# Nanobody design against an Amblyomma autophagy-related protein

Target, an autophagy-related protein from Amblyomma: MSTAEARSFKEQRSLASRKEEVTSIRRRFPSKVPVIVERYAKEKNLPLLDKTKFLVPQELTMSQFVSIVRNRLQISACQSFYLLVDNRSMANLSKTLSDVYAECHDEDGFLYITYASQEMFGV

Starting nanobody (the binder), numbered sequentially: EVQLQASGGGLVQAGGSLRLSCAASRSIKFALTVGWYRQAPGKQRELVASIDILDKTDYPDSVKGRFAISRDNAENTVYLQMNSLKPEDTAVYYCNTQLSIDDEFWGQGTQVTVSS

Predicted structure:
């Protein structure tokens, strides 16, 4: 058995450890949003990010964040790319990270965002 | 990985100006923040100026109105314009870029000395 699949951030860290980290981040950077960005588990066409934790301005739009992640992945402009929150594609990319955080953050205080090459409908 | 090269420090009289430069080895266009910090002997390192990906700047009150951070993404360079310098601004100045929380890079310091 030799799967190359990396363990997720939640699988690597306890809930207590993740909460403590968010508390420290929020204290130091109250105007930033702590975000975990991971590849969709079934994704076959996009590379892994080597660094998954982002500290982003709360005013940044989801559209702008797509551009940041695309740039970090160094994928071509022709490659399909979607950000998913709660396992669904974002319908309104003009929302800010602050808005998405308020609606969708995890109990640990991170906002979890997944990227995929295909739009997702409740898989 | 990003290598940062800070320059432009030196000796200046109180009331004078200096411009620090920080050249990055790779594009900083999508860096989440870039910034300048300083550390005087026996003191903790403190933020002096930051600029985020939306070009929003932040300064502590001790330098607000006197210091200005800017960046030139085409040249991969960050600048700190320091005006109305005071002896208490004497420190080693470090530049920093943060691509993500776990992906932070520091330049070597440049000494700024402000004499009366």
């Amino acid at each position: 058995m030799s799967t190359a699949e990396a363990r997720s951030f939640k699988e690597q860290r306890s809930l207590a450890s993740r909460k403590e980290e968010v508390t420290s981040i929020r204290r130091r950077f109250p105007s930033k949003v702590p975000v975990i960005v991971e590849r969709y588990a079934k994704e076959k066409n996009l590379p892994l990010l080597d660094k998954t934790k982002f500290l982003v301005p709360q005013e940044l739009t989801m559209s702008q964040f797509v551009s940041i992640v695309r740039n970090r992945l160094q994928i071509s402009a022709c490659q399909s790319f979607y950000l998913l929150v709660d396992n669904r594609s974002m319908a309104n990319l003009s929302k800010t990270l602050s808005d998405v955080y308020a609606e969708c953050h995890d109990e640990d205080g991170f906002l979890y965002i997944t990227y995929a090459s295909q739009e997702m409908f409740g898989v | 990985e990003v290598q940062l090269q800070a320059s432009g420090g030196g000796l200046v009289q109180a009331g004078g100006s200096l411009r620090l430069s920080c050249a990055a080895s790779r594009s900083i266009k999508f860096a989440l923040t870039v910034g300048w910090y300083r550390q005087a002997p026996g003191k903790q390192r403190e933020l002096v100026a930051s600029i985020d990906i939306l070009d929003k700047t932040d300064y502590p009150d001790s330098v607000k109105g006197r210091f200005a951070i800017s960046r030139d993404n085409a040249e991969n360079t960050v600048y700190l314009q320091m005006n109305s310098l005071k002896p208490e601004d004497t420190a080693v100045y470090y530049c920093n870029t943060q691509l993500s929380i776990d992906d932070e890079f520091w330049g070597q310091g440049t000494q700024v000395t402000v004499s009366s």

All structures and binding effects described here were computed, not measured.

## Round 1: F to D at position 30, I to R at position 101

The pair underperformed the starting design in silico and was dropped. Binder F30 in CDR1 had rested on target I68 and N71, and I101 in CDR3 on target K53, F54 and L55. Charging these hydrophobic positions left no reliable pose, though neither replacement could be blamed individually.

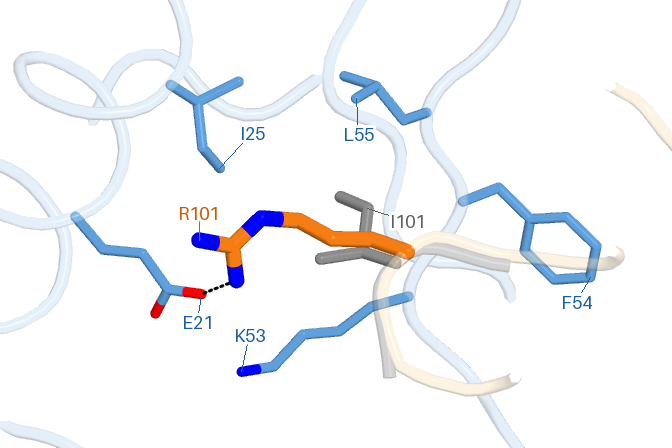
I to R at position 101 near target K53, F54 and L55, with the old side chain gray, the new one orange and target residues blue. Throughout, dashed lines are the polar contacts of just the one model drawn; only those that persist from model to model count as bonds in the text.

## Round 2: K to H at position 56, Q to E at position 98

Predicted affinity was higher, and this became the working design. In CDR2, binder K56 gave up a salt bridge to target E59, while H56 only grazed P57 and E59. CDR3 position 98 had no stable contact before or after, so the contacts did not explain the gain.

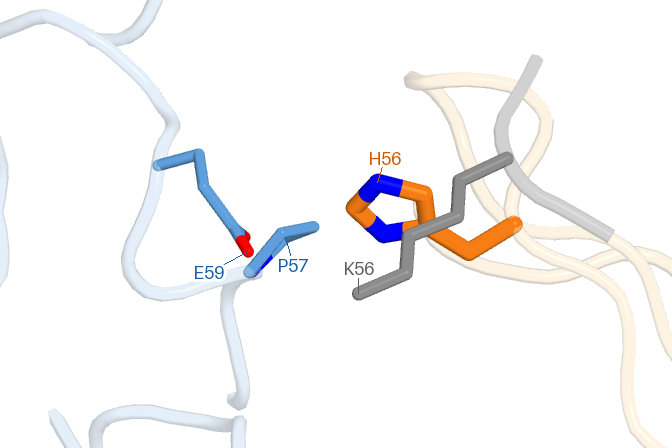
K to H at position 56, beside target P57 and E59.

## Round 3: L to F at position 32

This replacement underperformed badly in silico and was discarded. Binder L32 in CDR1 had lain against target F54 and V56. With the bulkier ring no dependable pose emerged, suggesting that the interface, as then arranged, could not accommodate it.

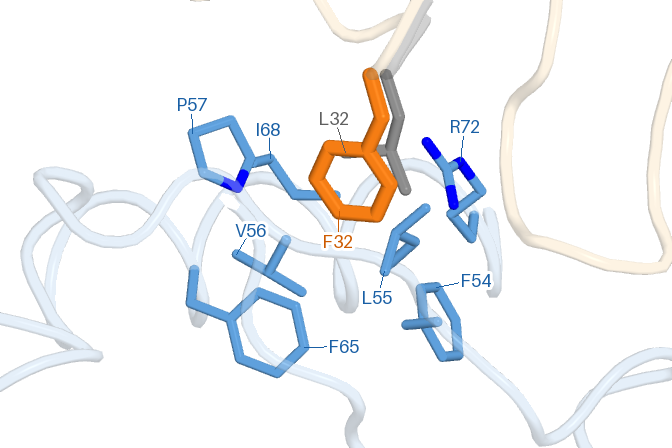
L to F at position 32, near target F54, V56 and I68.

## Round 4: T to I at position 33

Isoleucine outperformed threonine in silico and was kept. Binder T33 in CDR1 had made no lasting contact, whereas I33 packed against target L55 and K32, whose long aliphatic stem probably suited a nonpolar neighbor. CDR3 also adjusted: binder E98 gained a salt bridge to target R72, while L99 and I101 lost backbone hydrogen bonds.

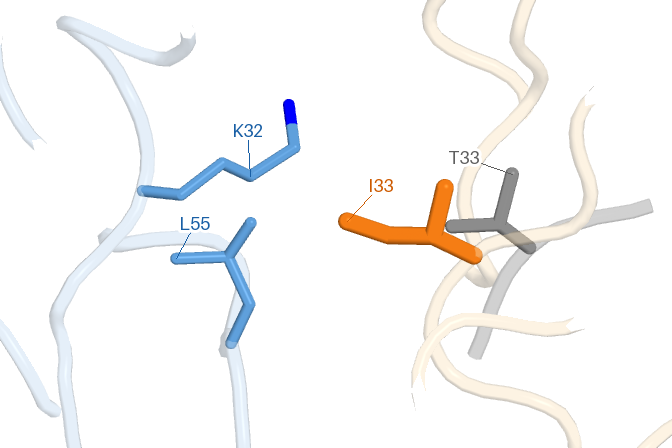
T to I at position 33, with target K32 and L55.

## Round 5: E to Q at position 98

Restoring glutamine gave lower predicted affinity, so E98 stayed. The neutral amide lost the salt bridge to target R72 and merely brushed R28 and F29. The backbone hydrogen bonds of binder L99 and I101 returned without compensating, suggesting that the charge pair mattered more.

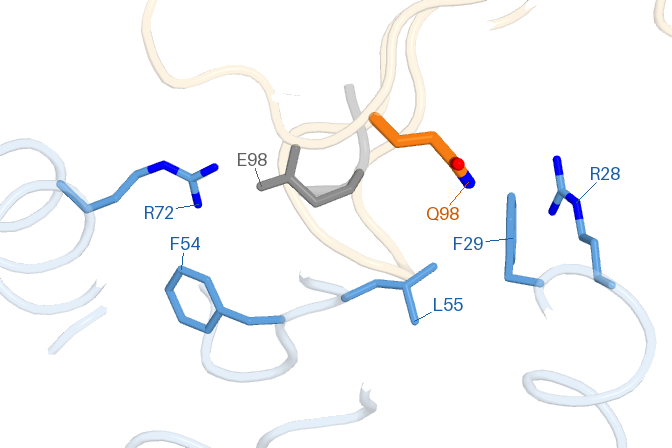
E to Q at position 98, with target R28, F29 and R72.

## Round 6: F to W at position 30

Predicted affinity was essentially unchanged, and the working design retained F30. Tryptophan covered the same helical patch, target I68 and N71, and also reached S67. The site apparently tolerated a larger ring without rewarding it.

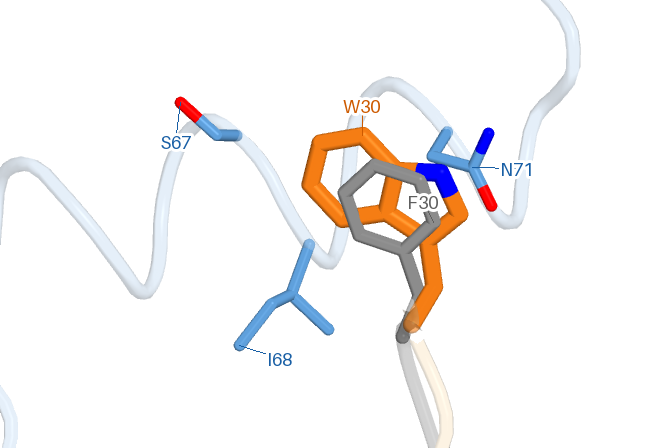
F to W at position 30, against target S67, I68 and N71.

## Round 7: L to F at position 32

This time the replacement outperformed the working design in silico and was adopted. Binder F32 kept leucine's contacts with target F54, V56 and I68 and added L60 and F65, plausibly filling the hydrophobic pocket between strand and helix more completely. The only sequence difference from round 3 was binder I33, so the ring's value depended on its neighbor.

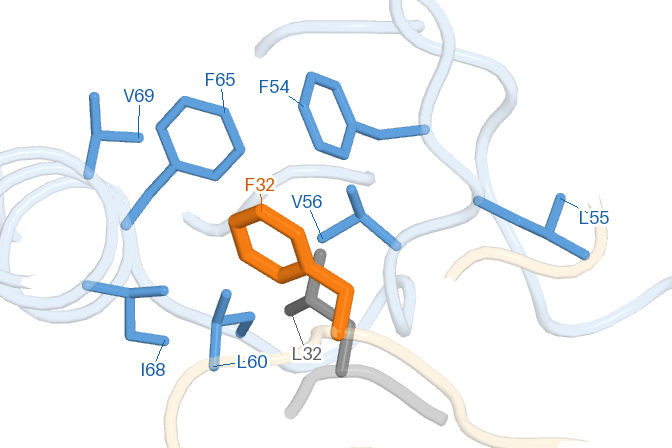
L to F at position 32, among target F54, V56, L60, F65 and I68.

## Round 8: I to L at position 101

Predicted affinity was far lower, and I101 was retained. Isoleucine had no persistent contact at this stage, while leucine touched target I25, K53, F54 and L55 and formed a backbone hydrogen bond with K53. These added contacts did not account for the loss.

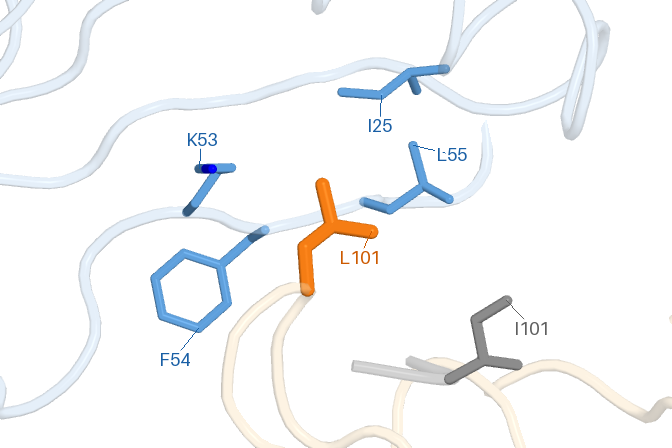
I to L at position 101 near target I25, K53, F54 and L55, with the old binder laid onto the new pose.

## Round 9: S to Y at position 50

The variant performed comparably to the working design in silico and was not kept. Binder S50 in CDR2 had scarcely reached target F29, whereas tyrosine lay against both F29 and K32. An aromatic ring suited these partners chemically, but the extra packing brought no clear benefit.

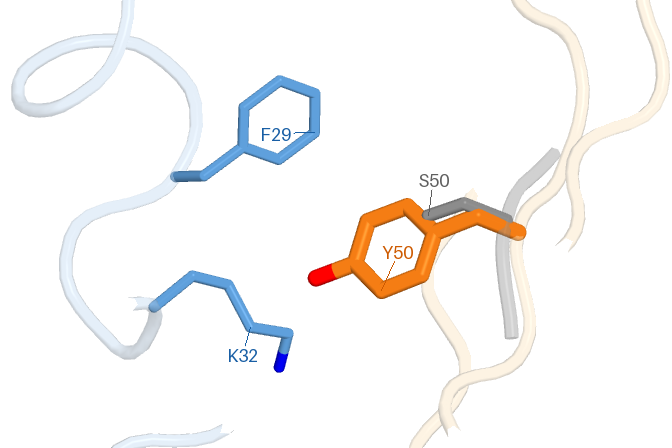
S to Y at position 50, beside target F29 and K32.

## Round 10: D to E at position 103

Glutamate underperformed severely in silico, leaving D103 in place. This binder aspartate in CDR3 had formed a salt bridge with target K51. Adding one methylene preserved the charge but left no credible pose, so side-chain length may have mattered here.

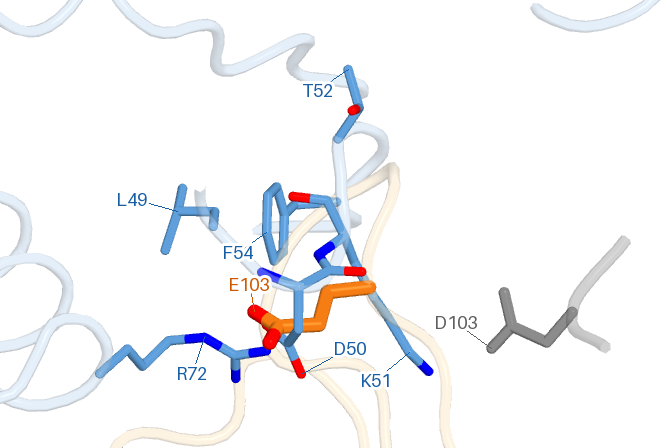
D to E at position 103 near target D50, K51 and R72, with the variant laid onto the earlier design's pose.

## Round 11: L to I at position 54, D to Q at position 58

Predicted affinity was much lower, and both CDR2 replacements were rejected. Binder I54 kept leucine's contacts with target P57 and E59 but lost L60, and Q58 lost aspartate's salt bridge to target R28. The pose shifted, and binder F32 also left target L60. Either replacement could have been responsible.

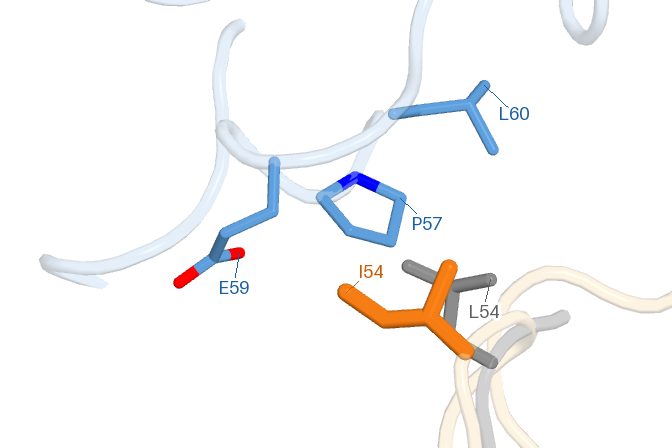
L to I at position 54, with target P57, E59 and L60.

## Round 12: S to Y at position 50, N to D at position 96

Together these outperformed the working design in silico, and both were carried forward. Binder Y50 again packed on target F29 and K32, while CDR3 position 96 only skimmed target K51 before and after. Since tyrosine alone had made little difference, D96 appeared to supply the gain, at least alongside Y50. Attraction to K51 was a possible reason, although binder D103 lost its own bridge to that lysine.

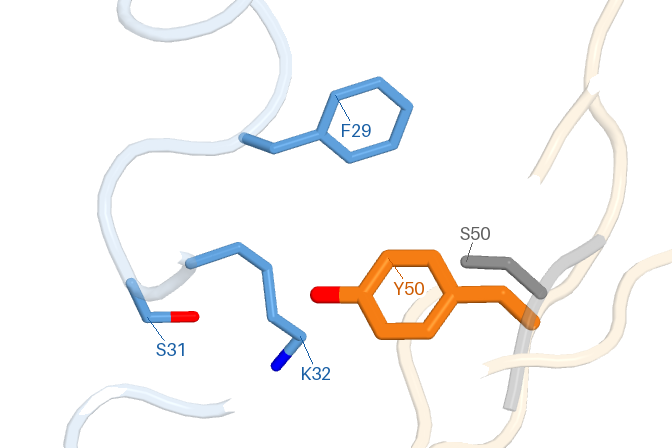
S to Y at position 50, near target F29, S31 and K32.

## Round 13: L to F at position 54

Phenylalanine lowered predicted affinity, so leucine remained. Both touched target P57, E59 and L60, giving the ring no new partner. Binder H56 gained a hydrogen bond to target E59, but binder D52 also ended up near that acid, and repulsion may have contributed.

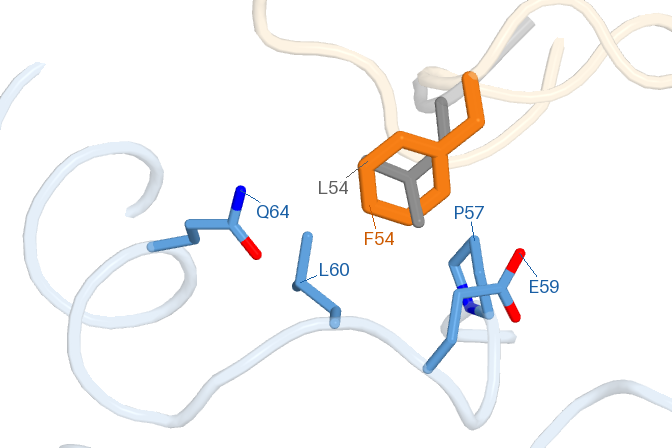
L to F at position 54, against target P57, E59 and L60.

## Round 14: A to I at position 31, I to L at position 101

Predicted affinity held about level, and neither replacement was adopted. CDR1 position 31 hardly touched target R72 with either side chain. Binder I101, by now resting on target K53 and L55, gave way to a leucine that contacted I25 instead. The contacts did not reveal why leucine was tolerated here, unlike in round 8.

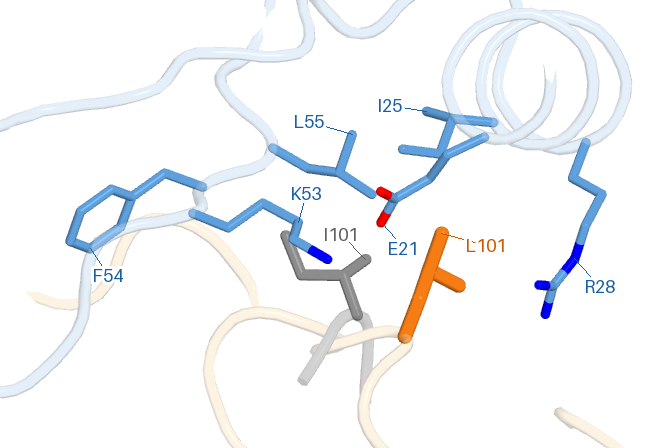
I to L at position 101, near target I25, K53 and L55.

## Round 15: D to E at position 52

The longer acid underperformed in silico and was set aside. In CDR2, binder E52 preserved aspartate's salt bridge to target K32 and its packing on K32 and P57, but came close to the like-charged E59. Binder I53 and L54 also lost contact with target P57, suggesting that the extra length disturbed the loop's fit.

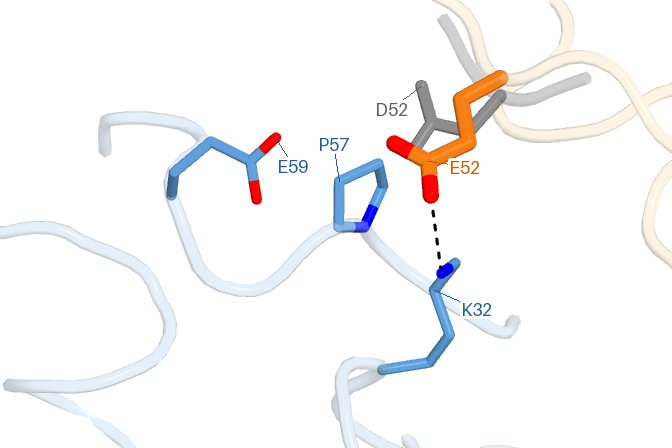
D to E at position 52, with target K32, P57 and E59.

## Round 16: D to N at position 96, I to L at position 101

This combination gave sharply lower predicted affinity, and the working design stood. Binder N96 lost aspartate's marginal contact with target K51. L101 kept target K53 and L55, adding I25 and a backbone hydrogen bond to K53, while binder F32 lost target L60 and I33 lost target K32. The result fitted a useful role for D96, but leucine had also done poorly alone, so the cause remained unresolved.

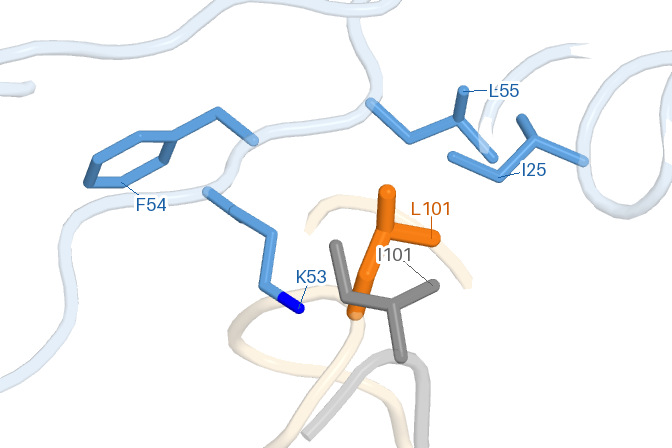
I to L at position 101, beside target I25, K53, F54 and L55.

## Final design

The best design came from round 12 and far outperformed the starting nanobody in silico, with a confidently modelled interface. It carried F32, I33, Y50, H56, D96 and E98.

Final sequence: EVQLQASGGGLVQAGGSLRLSCAASRSIKFAFIVGWYRQAPGKQRELVAYIDILDHTDYPDSVKGRFAISRDNAENTVYLQMNSLKPEDTAVYYCDTELSIDDEFWGQGTQVTVSS

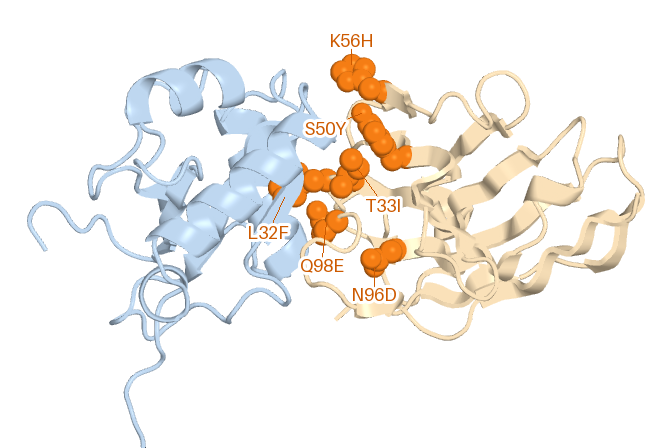
The final complex, with the target pale blue, the binder pale orange and side chains that differ from the start as orange spheres.

## What this target wants from a binder

The predictions favored a hydrophobic center: binder F32, provided I33 accompanied it, in the pocket formed by target F54, V56, L60, F65 and I68. Around it, they favored an aromatic at binder position 30 against target I68 and N71, and binder I53 and L54 over target P57. Binder L47, Y50 and L99 covered target F29, and I101 lay on target K53 and L55.

At the basic rim, the predictions favored acids: binder D52 for target K32, E98 for target R72 and, less directly, D96 near target K51.

They argued against lengthening the aspartates at binder positions 52 and 103, neutralizing E98, placing phenylalanine at 54, or charging 30 and 101 together. Leucine at 101 never helped. Extra contacts alone were a poor guide, since the backbone hydrogen bond from binder position 101 to target K53 repeatedly returned in variants with lower predicted affinity.